The target is acylphosphatase from Enterobacteriaceae: MEKCVICWVYGQVQGVGFRYFTQQEAGRLGLRGYAMNLDDGSVEVVACGNDERVEKLLAWLKAARPAQRSG

The starting antibody Fv, with heavy (HC) and light (LC) chains each numbered sequentially: VH: EVQLVQSGPELKKPGASVKVSCKASGYLSPADDINWVRQAPGQGLEWMGWIDVNTGKPTYADDFKGRFVFSLDTSVSTAYLQISSLKAEDTAVYYCERLAQNPNWGQGTLVTVSS VL: DIQVTQSPSSLSASVGDRVTITCITSTDIGSYLNWYQQKPGKVPKLLISGADYLQPGVPSRFSGSGSGTDFTLTISSLQPEDVATYYCLQFKDDILTFGQGTKVEIK

The predicted pose of the binder on its target:
């Protein structure tokens, strides 16, 4: 089953790196969409494709956000 | 496939201005970042900064705050680099690059500044 | 700004040799580092993204490794068509930084 999701990611996310890795991971998963900086400082992420792969991307986004911790 | 096509070579005198264009052959997406990279003859790559296509906000590396201005005309899917008060040391190839999505490079624009 | 020190600045090697190029960053950049190849007279080409992700169409003799501050590009068996200058690019934050470049030649 195919679906589209939209989410808004907050934090120190508007540099090139976060959007680059988001697009690379979406591409690896065979998903369509984009990651776009908004005026409020968030990144809008749209991902469309297979349900399971969309869920994998959403999980990846939670793990990949720049809020870094040691260990 | 989206390609970035840059304007042709420029020959300028010191003190003049130049405007380099970078046109996306297809659609310049609001999710795109357009980066500008300088390469002086025989030298390495130097990142100058980028412009966010959605917000229109430029970010400049410290050495490029001043005479260098990034702009967009989204109606024609084109980004611009303008250099004012040209100096001999501005002689270089200037590249535009998309990085955040579908990374690719323009073919480069040689700007030559000589008396 | 995050500083990037790339070494060596140049090297000369024989066909078939293993070649190693390094980039060291002034702060922890995770895996936010790309490797580019620029052949003489050509535009740069992305070889490896995110420190170790080989781009489609790039020969498998190229590999990348590292995270944090120390990064390596390896060519397992140098070929004549690999004559080029190689650059790393850190892209962790709003300001990006290229390494100085490594010119690779065949002796």
């Amino acid at each position: 089953m195919e679906k589209c999701v939209i989410c808004w990611v907050y934090g120190q996310v508007q540099g090139v790196g976060f959007r680059y890795f988001t697009q690379q991971e979406a591409g690896r998963l065979g998903l369509r969409g984009y990651a776009m900086n908004l005026d409020d400082g968030s990144v809008e992420v749209v991902a469309c494709g297979n349900d399971e792969r969309v869920e994998k991307l959403l999980a990846w986004l939670k793990a990949a956000r720049p809020a870094q911790r040691s260990g | 496939e989206v390609q970035l096509v840059q304007s042709g070579p420029e020959l300028k005198k010191p003190g003049a201005s130049v405007k380099v264009s970078c046109k996306a052959s297809g659609y310049l997406s609001p999710a795109d970042d357009i980066n500008w990279v300088r390469q002086a003859p025989g030298q390495g790559l130097e990142w100058m900064g980028w412009i966010d296509v959605n917000t229109g906000k430029p970010t400049y590396a410290d050495d490029f705050k001043g005479r260098f201005v990034f702009s967009l005309d989204t109606s024609v899917s084109t980004a611009y680099l303008q250099i004012s008060s040209l100096k001999a040391e501005d002689t270089a190839v200037y590249y535009c690059e998309r990085l955040a999505q579908n990374p690719n490079w323009g073919q480069g624009t040689l700007v030559t500044v000589s008396s | 700004d995050i500083q990037v020190t790339q070494s060596p600045s140049s090297l000369s090697a024989s066909v078939g040799d293993r070649v190693t190029i390094t980039c060291i960053t002034s702060t922890d950049i995770g895996s936010y580092l790309n490797w580019y190849q620029q052949k003489p007279g050509k535009v740069p080409k992305l070889l490896i993204s995110g420190a170790d992700y080989l781009q489609p169409g790039v020969p498998s003799r190229f590999s990348g490794s590292g995270s944090g501050t120390d990064f390596t590009l390896t060519i397992s068996s140098l070929q004549p068509e690999d004559v080029a200058t190689y650059y790393c690019l850190q892209f962790k934050d709003d300001i990006l930084t290229f390494g100085q470049g490594t010119k690779v030649e065949i002796k």

All structures and binding changes here are computational predictions, not measurements.

Q: Would HC D33N/A100G make the binder better?

A: Probably not; it looks worse than the starting design, which remains the reference, meaning the best design so far. HC D33 in CDR-H1 rests against target V16, and HC A100 in CDR-H3 against target R19. The variant cannot be placed reliably, so its contacts are unknown. Losing a negative charge or loosening a loop with glycine could be responsible.

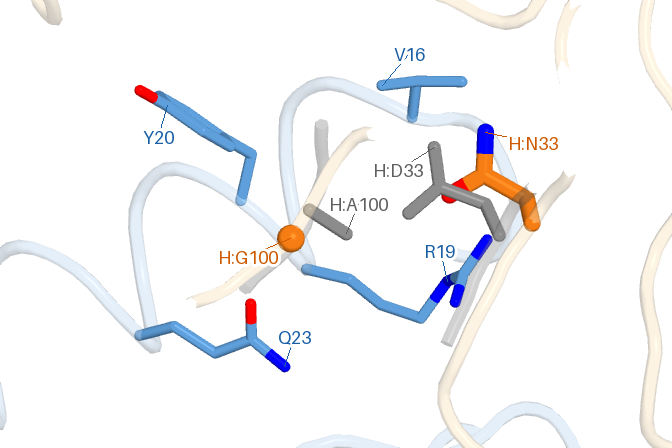
HC D33N/A100G near target V16, R19, Y20 and Q23, with old side chains gray, new ones orange and target residues blue. Throughout, dashed lines are the polar contacts of just the one model drawn; only those that persist from model to model count as bonds in the text.

Q: Is predicted binding preserved, improved, or reduced following HC D52Q/T55I?

A: Roughly preserved, and the reference stays. In CDR-H2, glutamine keeps the hydrogen bond from HC position 52 to target N37, though not the packing. HC T55 lies against target D39, whereas isoleucine only grazes N37 and D39. Contacts with target M36 and R19 are also lost elsewhere, so the contacts do not explain the even result.

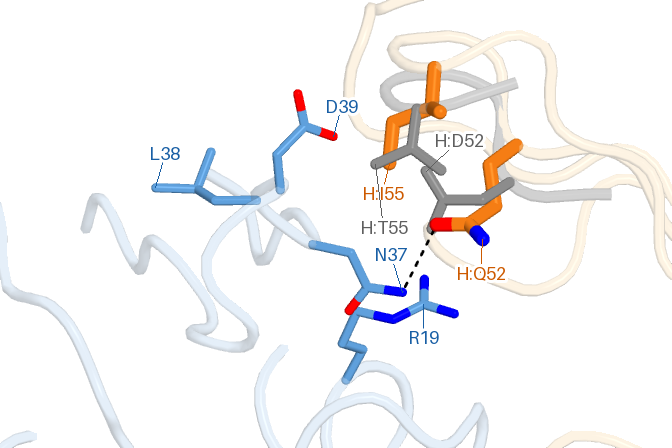
HC D52Q/T55I with target R19, N37, L38 and D39.

Q: Would HC L99I with LC Y32W help or hurt the interaction?

A: Help, by prediction, and this variant becomes the reference. In CDR-L1, LC Y32 covers target G17 and F21, while the larger tryptophan also reaches F18 and A64. HC I99 keeps leucine's partners, target V16 and Y20. Target Y20 gains contact with HC A100 and a hydrogen bond to LC N34, although LC S49 and HC Q101 lose packing. Broader aromatic coverage plausibly helps, but neither swap is tested alone.

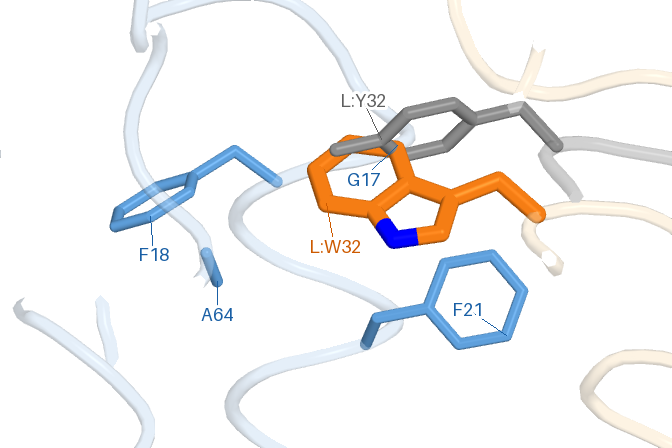
LC Y32W with target G17, F18, F21 and A64.

Q: Is the modelled binding of HC I99H/A100S with LC W32F increased, decreased, or unchanged?

A: Greatly decreased in the model. In the reference, HC I99 and A100 together cover target V16, R19 and Y20, while LC W32 spans the patch around target F21. No dependable pose emerges for the variant. A more polar CDR-H3 and a smaller CDR-L1 ring probably suit this largely nonpolar surface poorly.

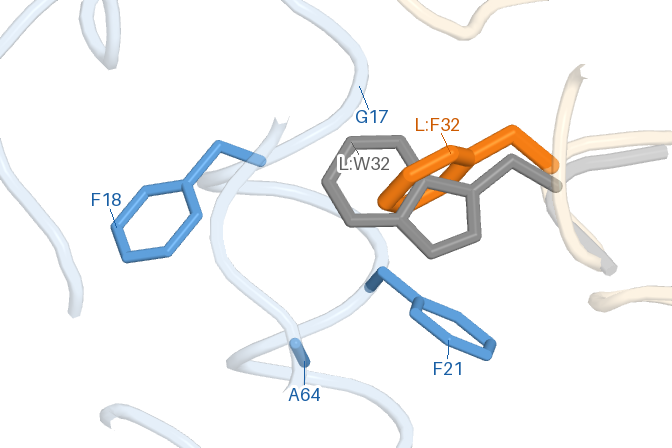
LC W32F with target G17, F18, F21 and A64.

Q: Does HC N35H with LC G50K favour or disfavour binding?

A: It is predicted to disfavour binding. HC N35 in CDR-H1 only brushes target V16, as LC G50 in CDR-L2 does target F21. The variant's placement is uncertain, but both replacements are larger and may crowd the interface. Light contact need not mean spare room.

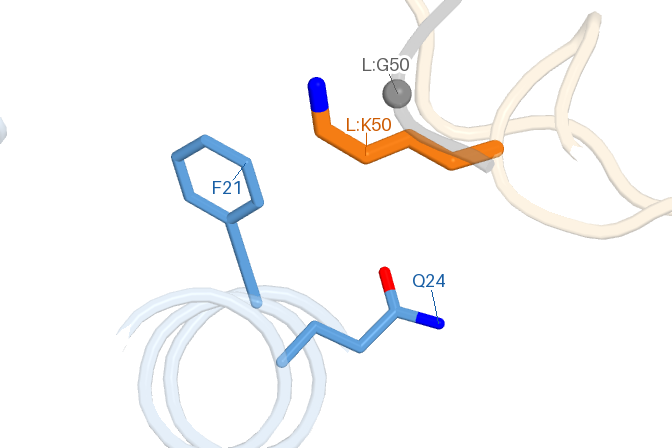
LC G50K with target F21 and Q24.

Q: Is the variant combining HC D33N/D52R and LC Y53K likely to gain or lose affinity?

A: It is expected to lose a great deal. In this reference, HC D33 touches target V16 and forms a salt bridge with R19, HC D52 hydrogen-bonds to target N37, and LC Y53 in CDR-L2 leans on target R28. The new contacts are unresolved, but every swap makes the binder more positive near target arginines, which suggests repulsion.

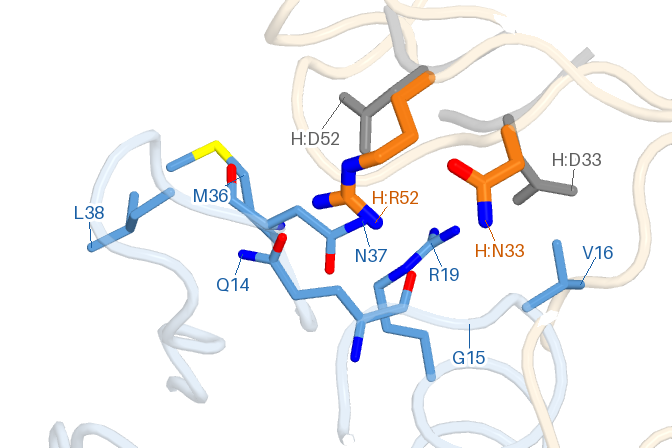
HC D33N/D52R laid onto the reference pose, with target V16, R19, M36 and N37.

Q: Would HC D33Y/T55L with LC L33F make the binder better?

A: Probably not; it looks worse. Tyrosine removes the charge that pairs HC D33 with target R19, leucine replaces the polar HC T55 beside target D39, and phenylalanine enlarges LC L33, which scarcely meets target F21. Without a trustworthy pose, lost charge and added bulk are both possible causes.

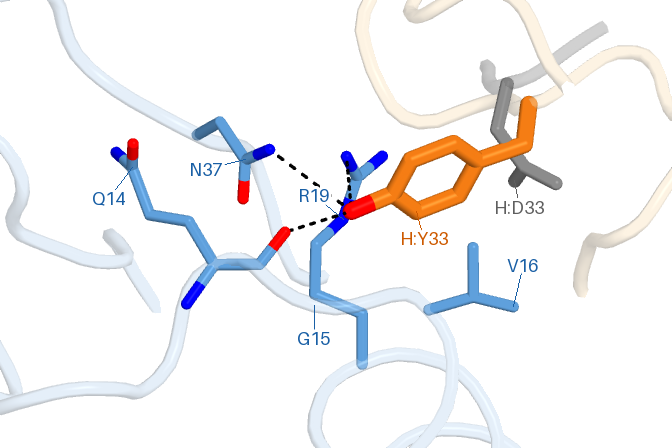
HC D33Y with target Q14, G15, V16, R19 and N37.

Q: Is binding preserved, improved, or reduced following HC D52Y with LC Y53H?

A: Reduced, in the prediction. HC Y52 still meets target N37, now hydrogen-bonding to its backbone, and also touches R19. LC H53 keeps target R28 and adds a hydrogen bond to E25. However, the pose shifts. HC Q101 reaches target G27, but HC W50 leaves target R19, HC I99 leaves target V16, and HC N54 loses its bond to the target N37 backbone. These losses seem to outweigh the gains.

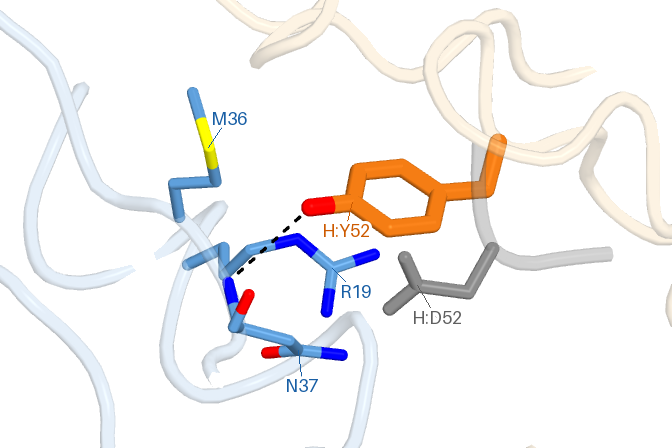
HC D52Y with target R19, M36 and N37.

Q: Would HC D52S with LC Y53V help or hurt the interaction?

A: Hurt, and badly, according to the model. Both side chains shrink, so they may no longer reach target N37 and R28, their respective partners in the reference. The variant's structure is too uncertain to confirm this.

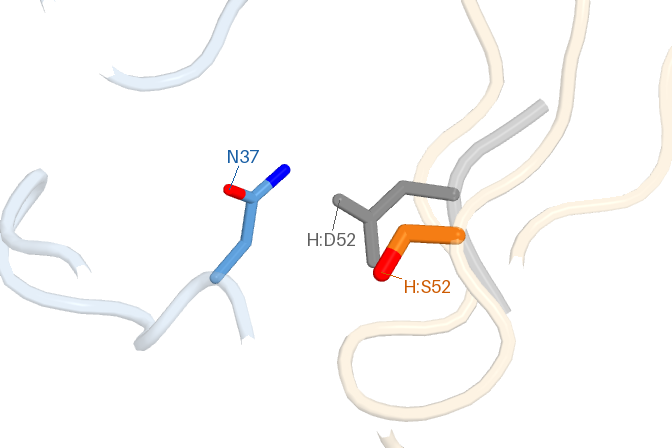
HC D52S with target N37.

Q: Classify the effect of HC D33E/N54D with LC F91D on binding as increased, decreased, or unchanged.

A: Predicted binding is sharply decreased. In the reference, LC F91 in CDR-L3 sits against target G17, Y20 and F21, HC N54 meets target M36 and the N37 backbone, and HC D33 pairs with target R19. The variant has no reliable pose. Glutamate conserves the charge at HC position 33, so the new aspartates are likelier culprits, especially LC D91, which would be costly to bury among aromatic rings.

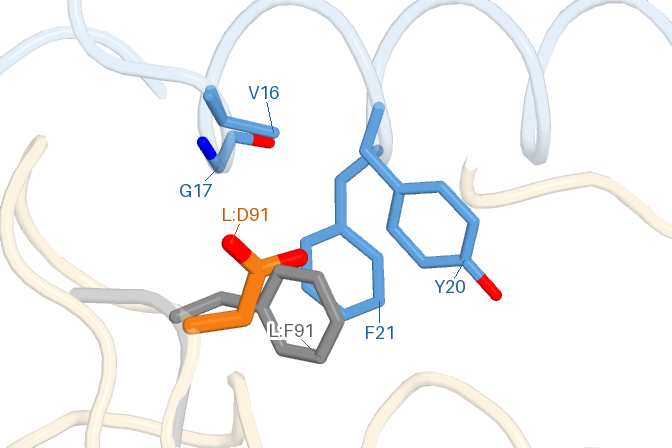
LC F91D laid onto the reference pose, with target V16, G17, Y20 and F21.

Q: Comment on whether HC W50E with LC F91L favours or disfavours binding.

A: It favours binding in the model, and both swaps enter the reference. In CDR-H2, HC W50 touches target V16 and R19, whereas glutamate keeps only V16. LC L91 retains target G17 and F21 but gives up Y20. HC D52 gains a salt bridge with target R19 and HC T55 reaches target N37, while HC A31 and A100 shed some packing. Replacing the bulky tryptophan with an acid may let target R19 settle among negative charges, though the leucine could also contribute.

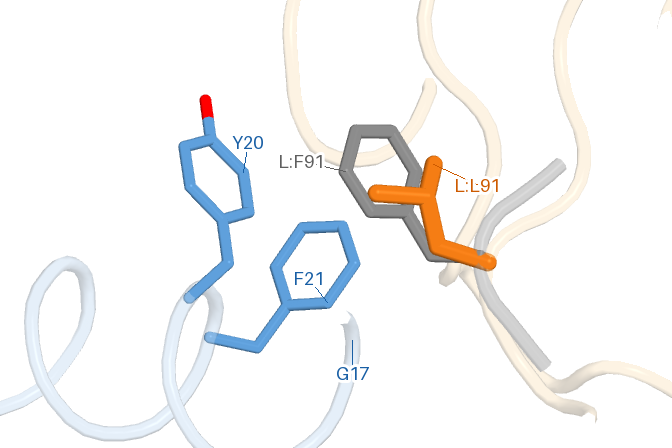
LC F91L with target G17, Y20 and F21.

Q: Assess whether the LC W32Y/L91F variant is likely to gain or lose affinity.

A: A large loss is predicted. LC Y32 keeps target G17 and F21 but drops F18 and A64. LC F91 adds target V16 and Y20, yet HC D33 and E50 lose V16, and the salt bridge from HC D52 to target R19 disappears. The phenylalanine may be displacing the heavy chain, compounding the smaller ring at LC position 32.

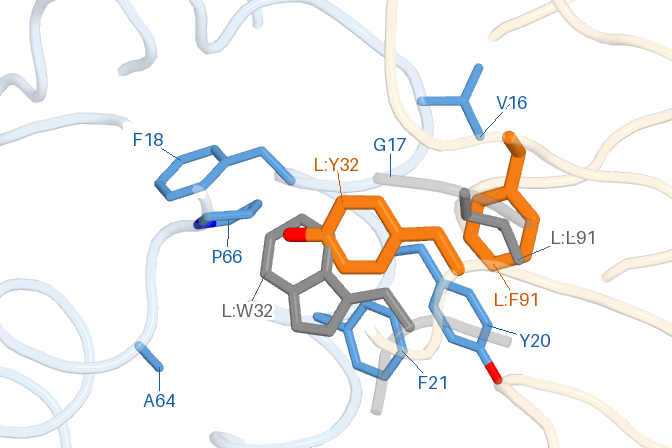
LC W32Y/L91F with target V16, G17, F18, Y20, F21 and A64.

Q: Would HC D33S with LC W32Y make the binder better?

A: Probably not; it looks worse. HC S33 offers target R19 a hydrogen bond in place of a salt bridge and no longer rests on target V16. LC Y32 keeps target G17, F18 and F21 but misses A64, and LC S49 loses its hydrogen bond to target Y20. Lost charge pairing and reduced ring coverage may both matter.

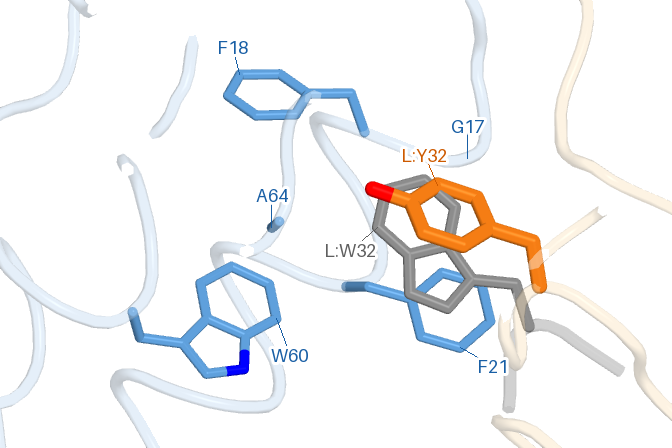
LC W32Y with target G17, F18, F21, W60 and A64.

Q: Is binding preserved, improved, or reduced following HC E50W with LC S31N/W32Y?

A: Computed binding is greatly reduced. HC W50 again leans on target R19, HC D52 loses its salt bridge to that arginine, and HC I99 parts from target Y20. LC Y32 again misses target A64, while LC position 31 only skims target F21 with either side chain. This fits the idea that HC W50 obstructs charge pairing, without isolating it.

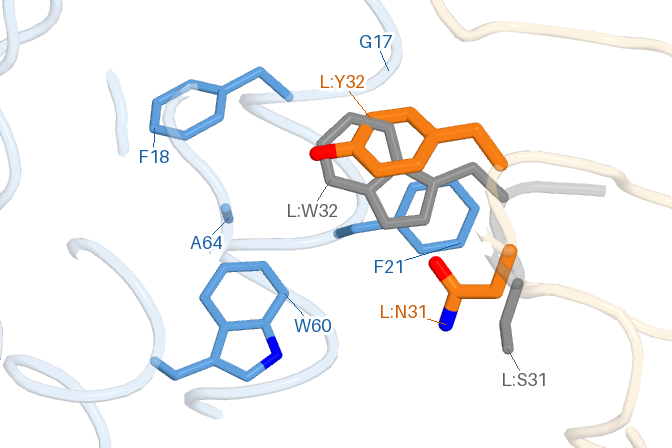
LC S31N/W32Y with target G17, F18, F21, W60 and A64.

Q: Would HC D33E/N102H with LC K92R help or hurt the interaction?

A: Help, the model predicts, and all three swaps join the reference. HC E33 keeps both the contact with target V16 and the salt bridge to R19. In CDR-L3, LC K92 has no consistent partner, but arginine hydrogen-bonds to the backbone of target A64. HC position 102 in CDR-H3 makes no lasting target contact before or after. Arginine's reach is the most visible explanation, though the longer acid may also fit better.

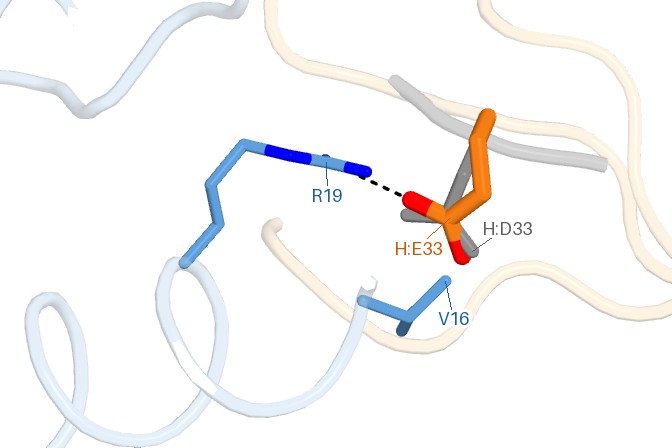
HC D33E with target V16 and R19.

Q: Classify the effect of HC D52Q with LC W32G on binding as increased, decreased, or unchanged.

A: Strongly decreased, by prediction. Glycine removes the whole ring system covering target G17, F18 and F21, and the variant cannot be positioned with confidence. HC D52Q appeared tolerable earlier, but the aspartate has since gained a salt bridge with target R19, so this swap may now cost something too.

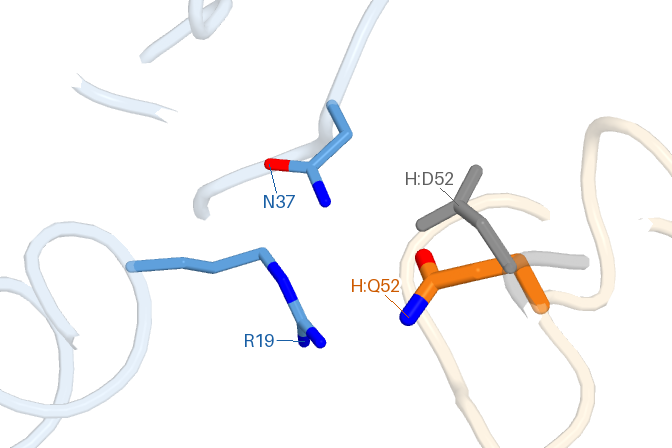
HC D52Q with target R19 and N37.

Q: Does HC D52S/N54I with LC N34M favour or disfavour binding?

A: It strongly disfavours modelled binding. In the reference, HC D52 engages target R19 and N37, HC N54 bonds to the target N37 backbone, and LC N34 lightly touches target Y20 and F21. The new arrangement is unclear, but serine lacks the charge and isoleucine the polar side chain that CDR-H2 appears to use. Methionine's share is unknown.

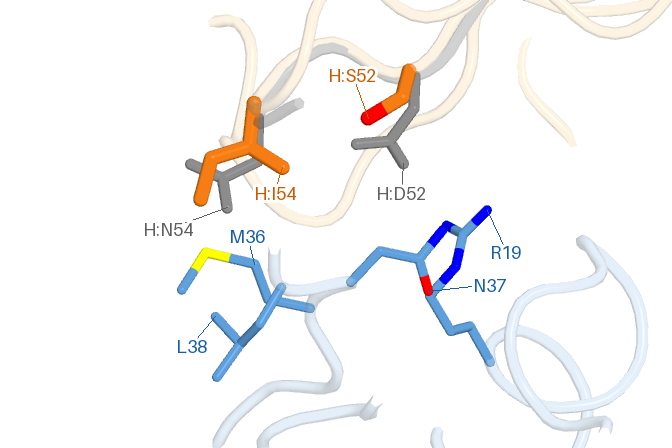
HC D52S/N54I laid onto the reference pose, with target R19, M36, N37 and L38.

Q: Is the LC L91F/R92Y variant likely to gain or lose affinity?

A: It is predicted to lose much of it. LC L91 fits against target G17 and F21, and LC R92 bonds to the target A64 backbone. No convincing pose is found with aromatic rings in their place, perhaps because they crowd CDR-L3 and forfeit that bond.

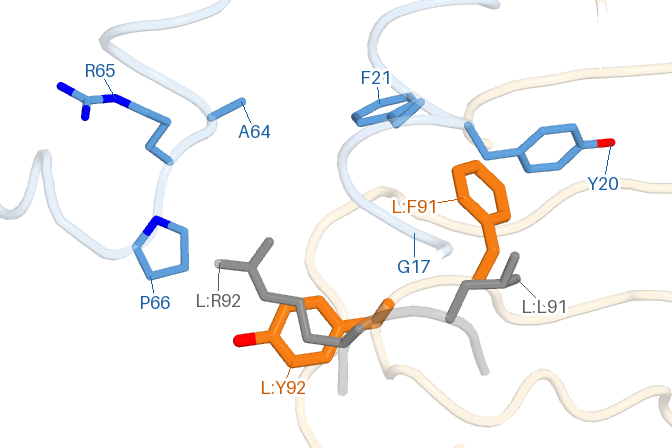
LC L91F/R92Y with target G17, Y20, F21, A64, R65 and P66.

The best design overall carries HC D33E/W50E/L99I/N102H and LC Y32W/F91L/K92R: VH: EVQLVQSGPELKKPGASVKVSCKASGYLSPADEINWVRQAPGQGLEWMGEIDVNTGKPTYADDFKGRFVFSLDTSVSTAYLQISSLKAEDTAVYYCERIAQHPNWGQGTLVTVSS VL: DIQVTQSPSSLSASVGDRVTITCITSTDIGSWLNWYQQKPGKVPKLLISGADYLQPGVPSRFSGSGSGTDFTLTISSLQPEDVATYYCLQLRDDILTFGQGTKVEIK

It is predicted to bind far better than the starting design, with moderate confidence in the modelled interface.

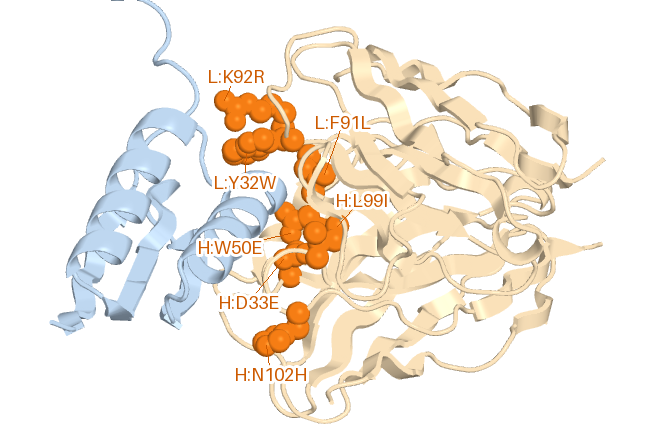
The final complex, with the target pale blue, the binder pale orange and side chains that differ from the start as orange spheres.

The predictions favour nonpolar coverage of the target helix around V16 to F21: tryptophan at LC 32 over target G17, F18 and F21, leucine at LC 91 beside it, and isoleucine at HC 99 on target V16 and Y20. Around target R19 they favour acids, with HC E33 and D52 forming salt bridges and HC E50 resting on nearby target V16. At the edges they favour hydrogen bonds, from HC D52 and N54 to target N37 and from LC R92 to the target A64 backbone.

Because the swaps come in groups, each preference is an inference. On that evidence, the predictions argue against shrinking LC W32, putting an acid at LC 91, restoring aromatic bulk at LC 91 or HC 50, making HC 99 and 100 polar, or removing negative charge near target R19.